User: How can a nanobody cover a largely helical patch where greasy side chains mingle with charged ones, burying the former without stranding the latter? The target is a DUF982 domain-containing protein from Hyphomicrobiales.

Target sequence: MSEKTFATPIHLKLSSKRQTVVRTVWEAHELLRQWPGRRGREYRAALQRCLDALDGLTSVNRASRCFAAAARESGLLLA

Starting nanobody: QVQLQESGGGLVQAGGSLRLSCAVSGSGVRIVTMDWYRQAPGKQRELVASLVGRRYLRYADSVKGRFTITRDNAKNTVYLQMNSLKPEDTAVYYCHAFTMTGGSDPEVLHYWGQGTQVTVSS

Backbone model:
């Protein structure tokens, strides 16, 4: 079973004491459905791209970039 | 708006089988993910099975090989086939839909059914 793995893992801070590493489109999708941040434009784009990537309709790299943008929009992306 | 109605719960002996059904009705949204969750008394609600998009399936480790989520598009119904049931599977089972509205600025919406009780006796 393909996990649809990101070329570069995406590191997030979920709170001041919690960090996580997102390595797959599935993990990104799971986090988006229980998203702790803003559900703005980048969040909605990331959700759609991750769904498309799970269905094989877009690249994993595109989903990864959109997910990182959603994390940045909410201030969750680690530098 | 989406409405979810679960059915098929009941009392069954360990080792037995049940099939849960979730009838889906409504319009105005695209269903992204259909899920089954369960909640035992005193426990947090937990994800049991997901059908993401058209065919991506995911199961909790505790039910892999025993439970199967399927969809019948003609009947607008999602099923959870539960085989080799154990007392630990006793819970209220909830159908859940993760949805998006259409258009250029879609909204994310969650819908839950009322739940159906599954009780597995030893």
């Amino acid at each position: 079973m393909s996990e649809k793995t990101f070329a570069t893992p995406i590191h997030l801070k979920l709170s001041s004491k919690r960090q996580t590493v997102v390595r797959t489109v599935w993990e990104a999708h799971e986090l988006l459905r229980q998203w702790p941040g803003r559900r703005g434009r980048e969040y909605r784009a990331a959700l759609q791209r991750c769904l498309d990537a799970l269905d094989g309709l877009t690249s994993v790299n595109r989903a990864s970039r959109c997910f990182a943008a959603a994390a940045r929009e909410s201030g969750l992306l680690l530098a | 708006q989406v409405q979810l109605q679960e059915s098929g719960g009941g009392l069954v002996q360990a080792g037995g089988s049940l099939r849960l059904s979730c009838a889906v009705s409504g319009s105005g949204v695209r269903i992204v993910t259909m899920d089954w969750y369960r909640q035992a008394p005193g426990k947090q609600r937990e994800l049991v099975a997901s059908l993401v998009g058209r065919r991506y399936l995911r199961y909790a480790d505790s039910v892999k090989g025993r439970f199967t989520i399927t969809r019948d598009n003609a009947k607008n119904t999602v099923y959870l086939q539960m085989n080799s049931l154990k007392p630990e599977d006793t819970a209220v089972y909830y159908c859940h839909a993760f949805t998006m509205t259409g258009g250029s600025d879609p909204e994310v919406l969650h819908y839950w059914g009322q739940g159906t009780q599954v009780t597995v006796s030893s």

Expert: It needs to match both shape and polarity, and the starting design has no reliable docking position. Every complex discussed here is a model, so structures and outcomes alike are predictions rather than measurements. Numbering runs sequentially along each chain, not by an antibody scheme.

User: What does S50K do in the nanobody's CDR2?

Expert: It is predicted to destabilize the complex. A small hydroxyl gives way to a long, positive side chain, but neither version docks convincingly, so the cause is uncertain.

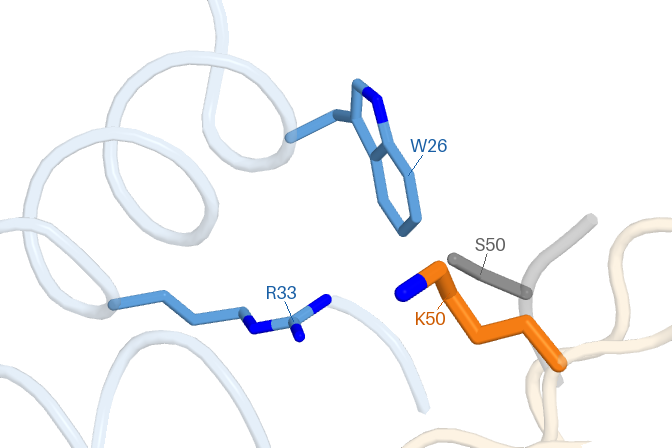
S50K near target W26 and R33, with the old side chain gray, the new one orange and target residues blue. Each close-up shows one of several predicted models, with close polar atoms joined by dashes; the description keeps to bonds found in a majority of the models.

User: And D35E, in CDR1?

Expert: The models predict destabilization. Glutamate keeps the charge and reaches one carbon farther, though there is no dependable pose to show why that matters.

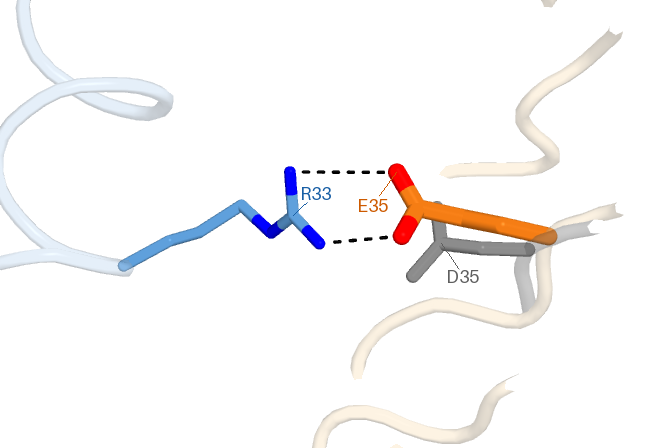
D35E beside target R33.

User: What about S50G?

Expert: This substitution is predicted to destabilize the complex. Glycine removes the side chain and loosens the backbone, but the docking stays too uncertain to blame either effect.

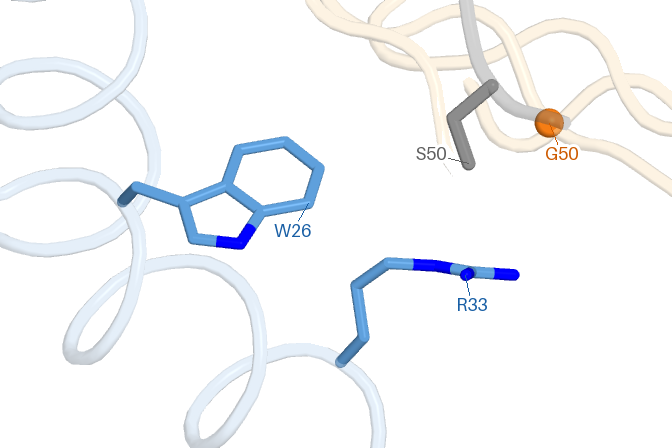
S50G with target W26 and R33.

User: How does Y56R fare in CDR2?

Expert: Trading the aromatic ring for a flexible cation is predicted to be destabilizing. The binder still has no settled position, so no particular contact accounts for it.

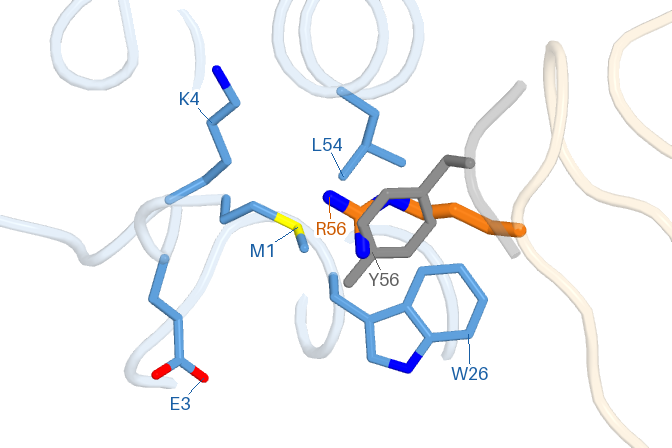
Y56R with target residues including K4, W26 and L54.

User: What happens with V52M, in the same loop?

Expert: The predicted complex is less stable. Methionine is hydrophobic like valine but longer; without a trustworthy pose, crowding is only a guess.

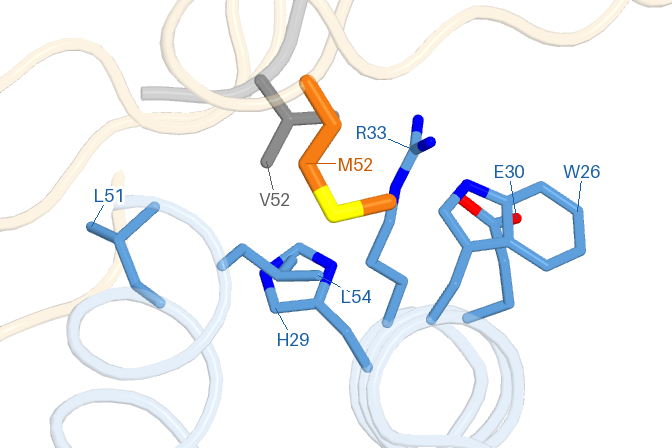
V52M among target residues including W26, H29, L51 and L54.

User: And F98Y, in CDR3?

Expert: The added hydroxyl is predicted to destabilize the complex. Burying a polar group can be costly, but the models cannot place either ring with confidence.

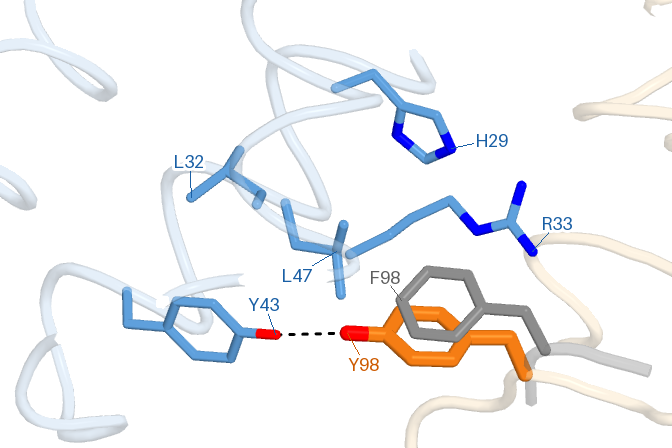
F98Y with target H29, L32, R33, Y43 and L47.

User: What does R30I do in CDR1?

Expert: Predicted stability is essentially unchanged, despite the switch from charged to hydrophobic. The docking remains unresolved, and the starting design is still the current lead.

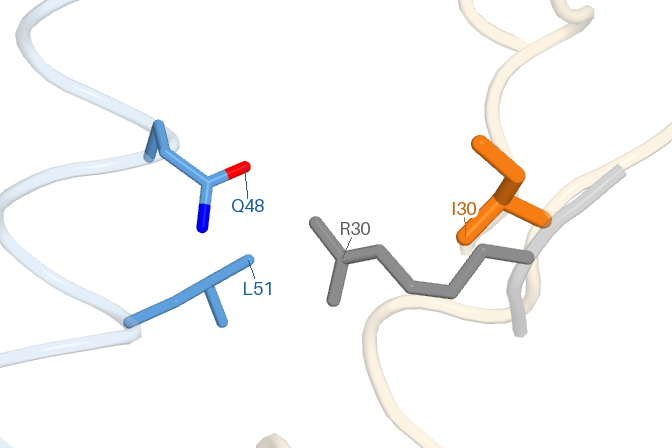
R30I near target Q48 and L51.

User: What about R58H, in CDR2?

Expert: It is predicted to stabilize the complex greatly, and a confident pose emerges. H58 lies against target W26 and hydrogen-bonds to it. A compact ring with polar nitrogens plausibly suits tryptophan, which offers both a flat face and a hydrogen-bond donor. This mutant becomes the current lead.

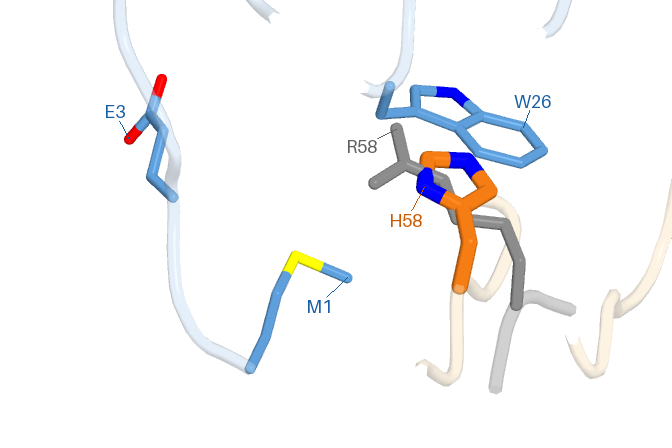
R58H with target M1, E3 and W26.

User: How does F98D affect that lead?

Expert: Strong destabilization is predicted. F98 rests against target H29, R33 and L47, whereas aspartate reaches only R33, forming a salt bridge. Binder H96 also gains a hydrogen bond to R33. These polar gains apparently cannot replace the ring's broad nonpolar contact.

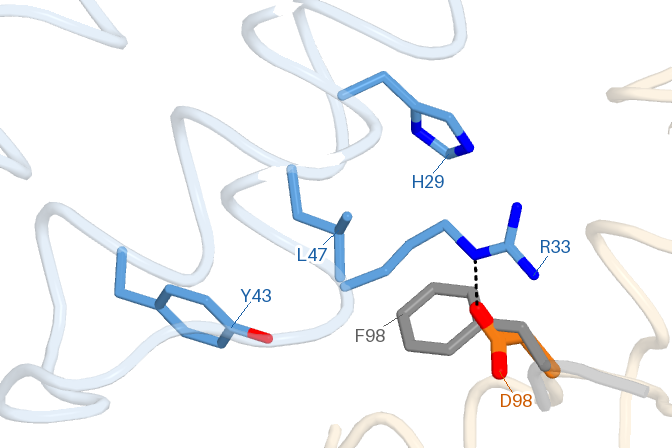
F98D with target H29, R33, Y43 and L47.

User: And Y56Q?

Expert: The substitution is predicted to destabilize the complex severely. Y56 covers target W26 and L54, and with glutamine the pose is no longer reliable. Together with Y56R, this suggests that a flexible polar chain is a poor stand-in for the ring.

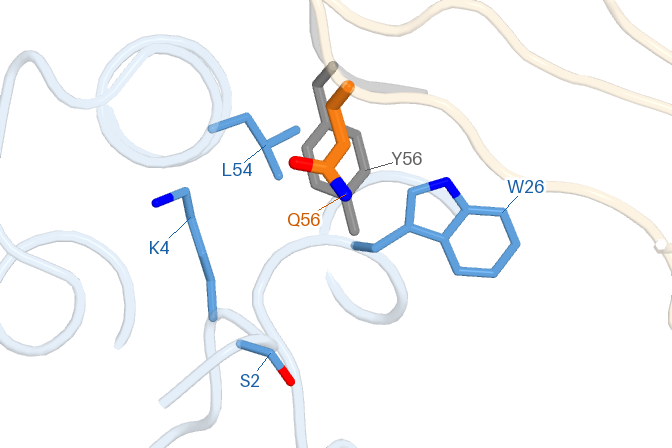
Y56Q with target S2, K4, W26 and L54.

User: What about Y59R, also in CDR2?

Expert: The predicted complex is about as stable as before. Neither side chain touches the target consistently, which probably explains the tolerance. The current lead keeps Y59.

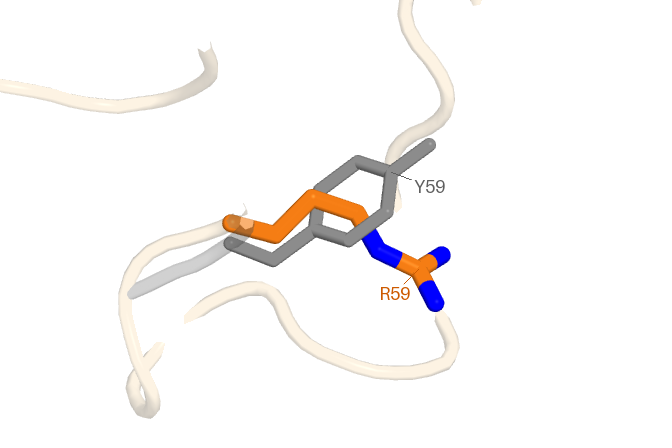
Y59R, with no target residue close enough to draw.

User: What does S50D do?

Expert: It is predicted to be heavily destabilizing. Serine sits against target W26; aspartate hydrogen-bonds to W26 and forms a salt bridge with target R33, but also comes close to the negative target E30. Binder V52 loses its contact with W26 too. Repulsion and disturbed packing may outweigh the new bonds.

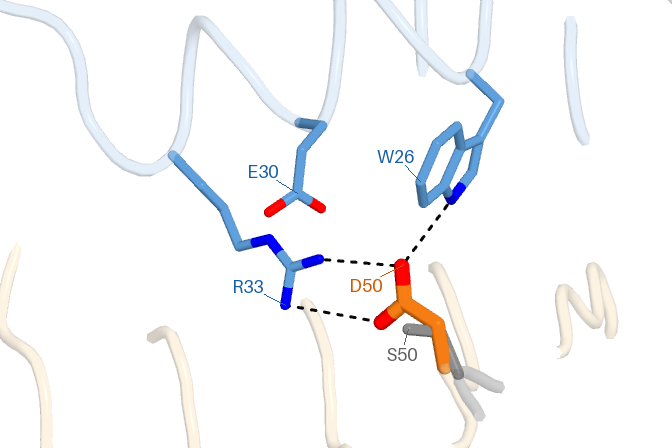
S50D with target W26, E30 and R33.

User: How about V32L, in CDR1?

Expert: The models predict that it stabilizes the complex. Valine contacts target L51, while the longer leucine reaches both L47 and L51 on that helix. The gain likely comes from burying more hydrophobic surface. V32L joins R58H in the current lead.

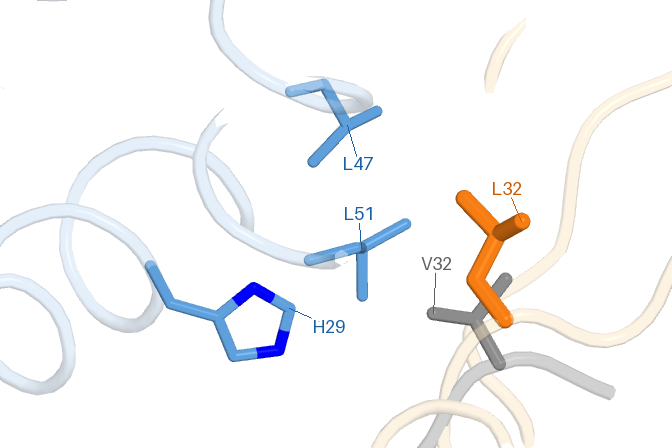
V32L with target H29, L47 and L51.

User: And T33P, next door?

Expert: A large loss of stability is predicted. Threonine hydrogen-bonds to target H29, whereas proline only grazes target R33 and L51. Binder R30 also loses its hydrogen bond to target Q48, and binder L32 comes off both leucines. Proline lacks the hydroxyl and restricts the backbone, so it may displace much of CDR1.

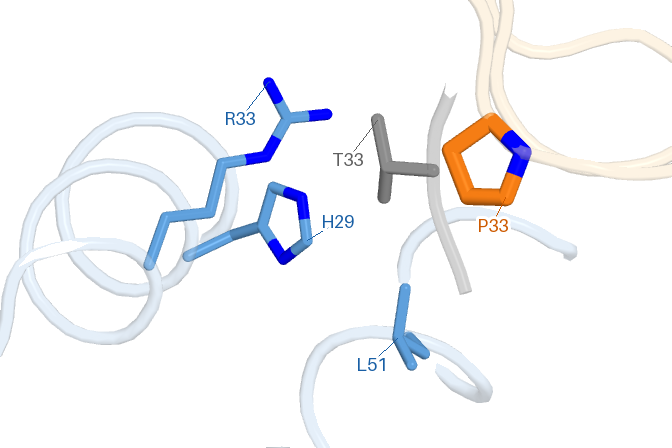
T33P with target H29, R33 and L51.

User: What happens with V52A?

Expert: It is predicted to stabilize the complex. Valine presses against target W26, H29 and L54, while alanine just brushes those three and target L51 and D55. Binder R54 gains contact with D55, although the binder's framework L47 loses contact with W26. A smaller side chain may let CDR2 settle more comfortably, which would also fit the result for V52M. The current lead takes on V52A.

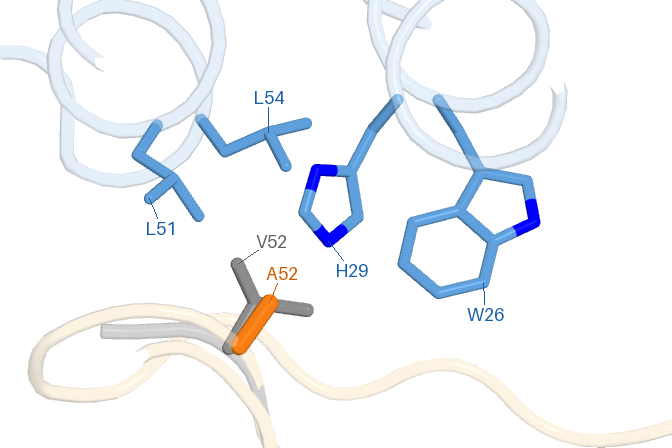
V52A with target W26, H29, L51 and L54.

User: What about S50Y?

Expert: Tyrosine is predicted to destabilize the complex sharply. It extends serine's contact with target W26 to H29 and R33, and hydrogen-bonds to H29. However, binder T33 switches its hydrogen bond from H29 to R33, H58 loses its bond to W26, and F98 leaves H29. The ring seems to make its contacts at its neighbors' expense.

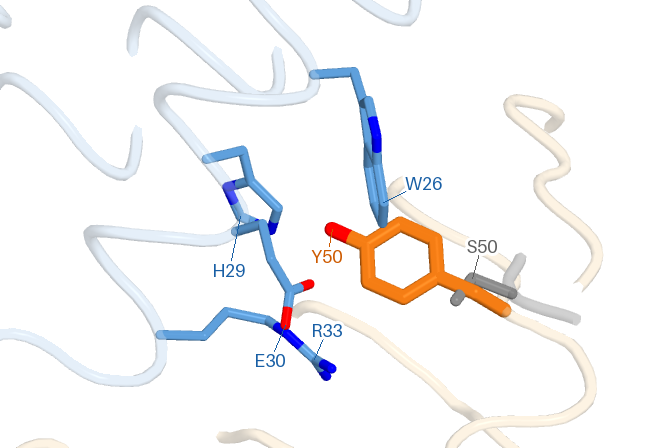
S50Y with target W26, H29, E30 and R33.

User: Which design comes out best overall?

Expert: V32L+V52A+R58H, which has a confidently modeled interface and is predicted to form a far more stable complex than the starting nanobody.

Final sequence: QVQLQESGGGLVQAGGSLRLSCAVSGSGVRILTMDWYRQAPGKQRELVASLAGRRYLHYADSVKGRFTITRDNAKNTVYLQMNSLKPEDTAVYYCHAFTMTGGSDPEVLHYWGQGTQVTVSS

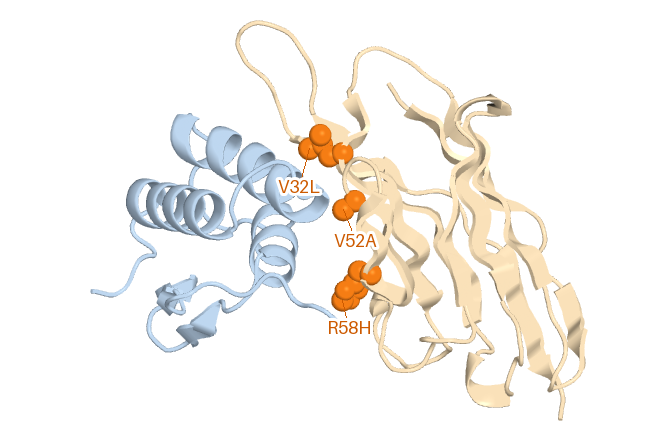
The whole final complex, with the target pale blue, the binder pale orange and the side chains of V32L+V52A+R58H as orange spheres.

User: So what does this target want from a binder?

Expert: The predictions favor rings around target W26: histidine at binder position 58, which also hydrogen-bonds to it, and tyrosine at 56, which also covers target L54. They favor leucine at 32 against target L47 and L51, phenylalanine at 98 across target H29, R33 and L47, and threonine at 33 bonding to H29. Nearby, small side chains do best, with alanine at 52 and serine at 50. Size is not the whole story at 50, since glycine also fares worse, albeit in an uncertain pose.

Polar contacts complete the modeled interface. Binder D35 pairs with target R33, binder R30 bonds to target Q48, and binder R54 and R55 make backbone hydrogen bonds with target D55. In CDR3, P106 and V108 rest on target R44 and Y43 respectively, and H110 bonds to the backbone of R33. Most of these are untested by substitution.

The predictions argue against charge or bulk at 50, proline at 33, and replacing the rings at 56 or 98 with flexible or charged polar groups. Here, a new salt bridge or hydrogen bond is not expected to pay if it costs the surrounding packing.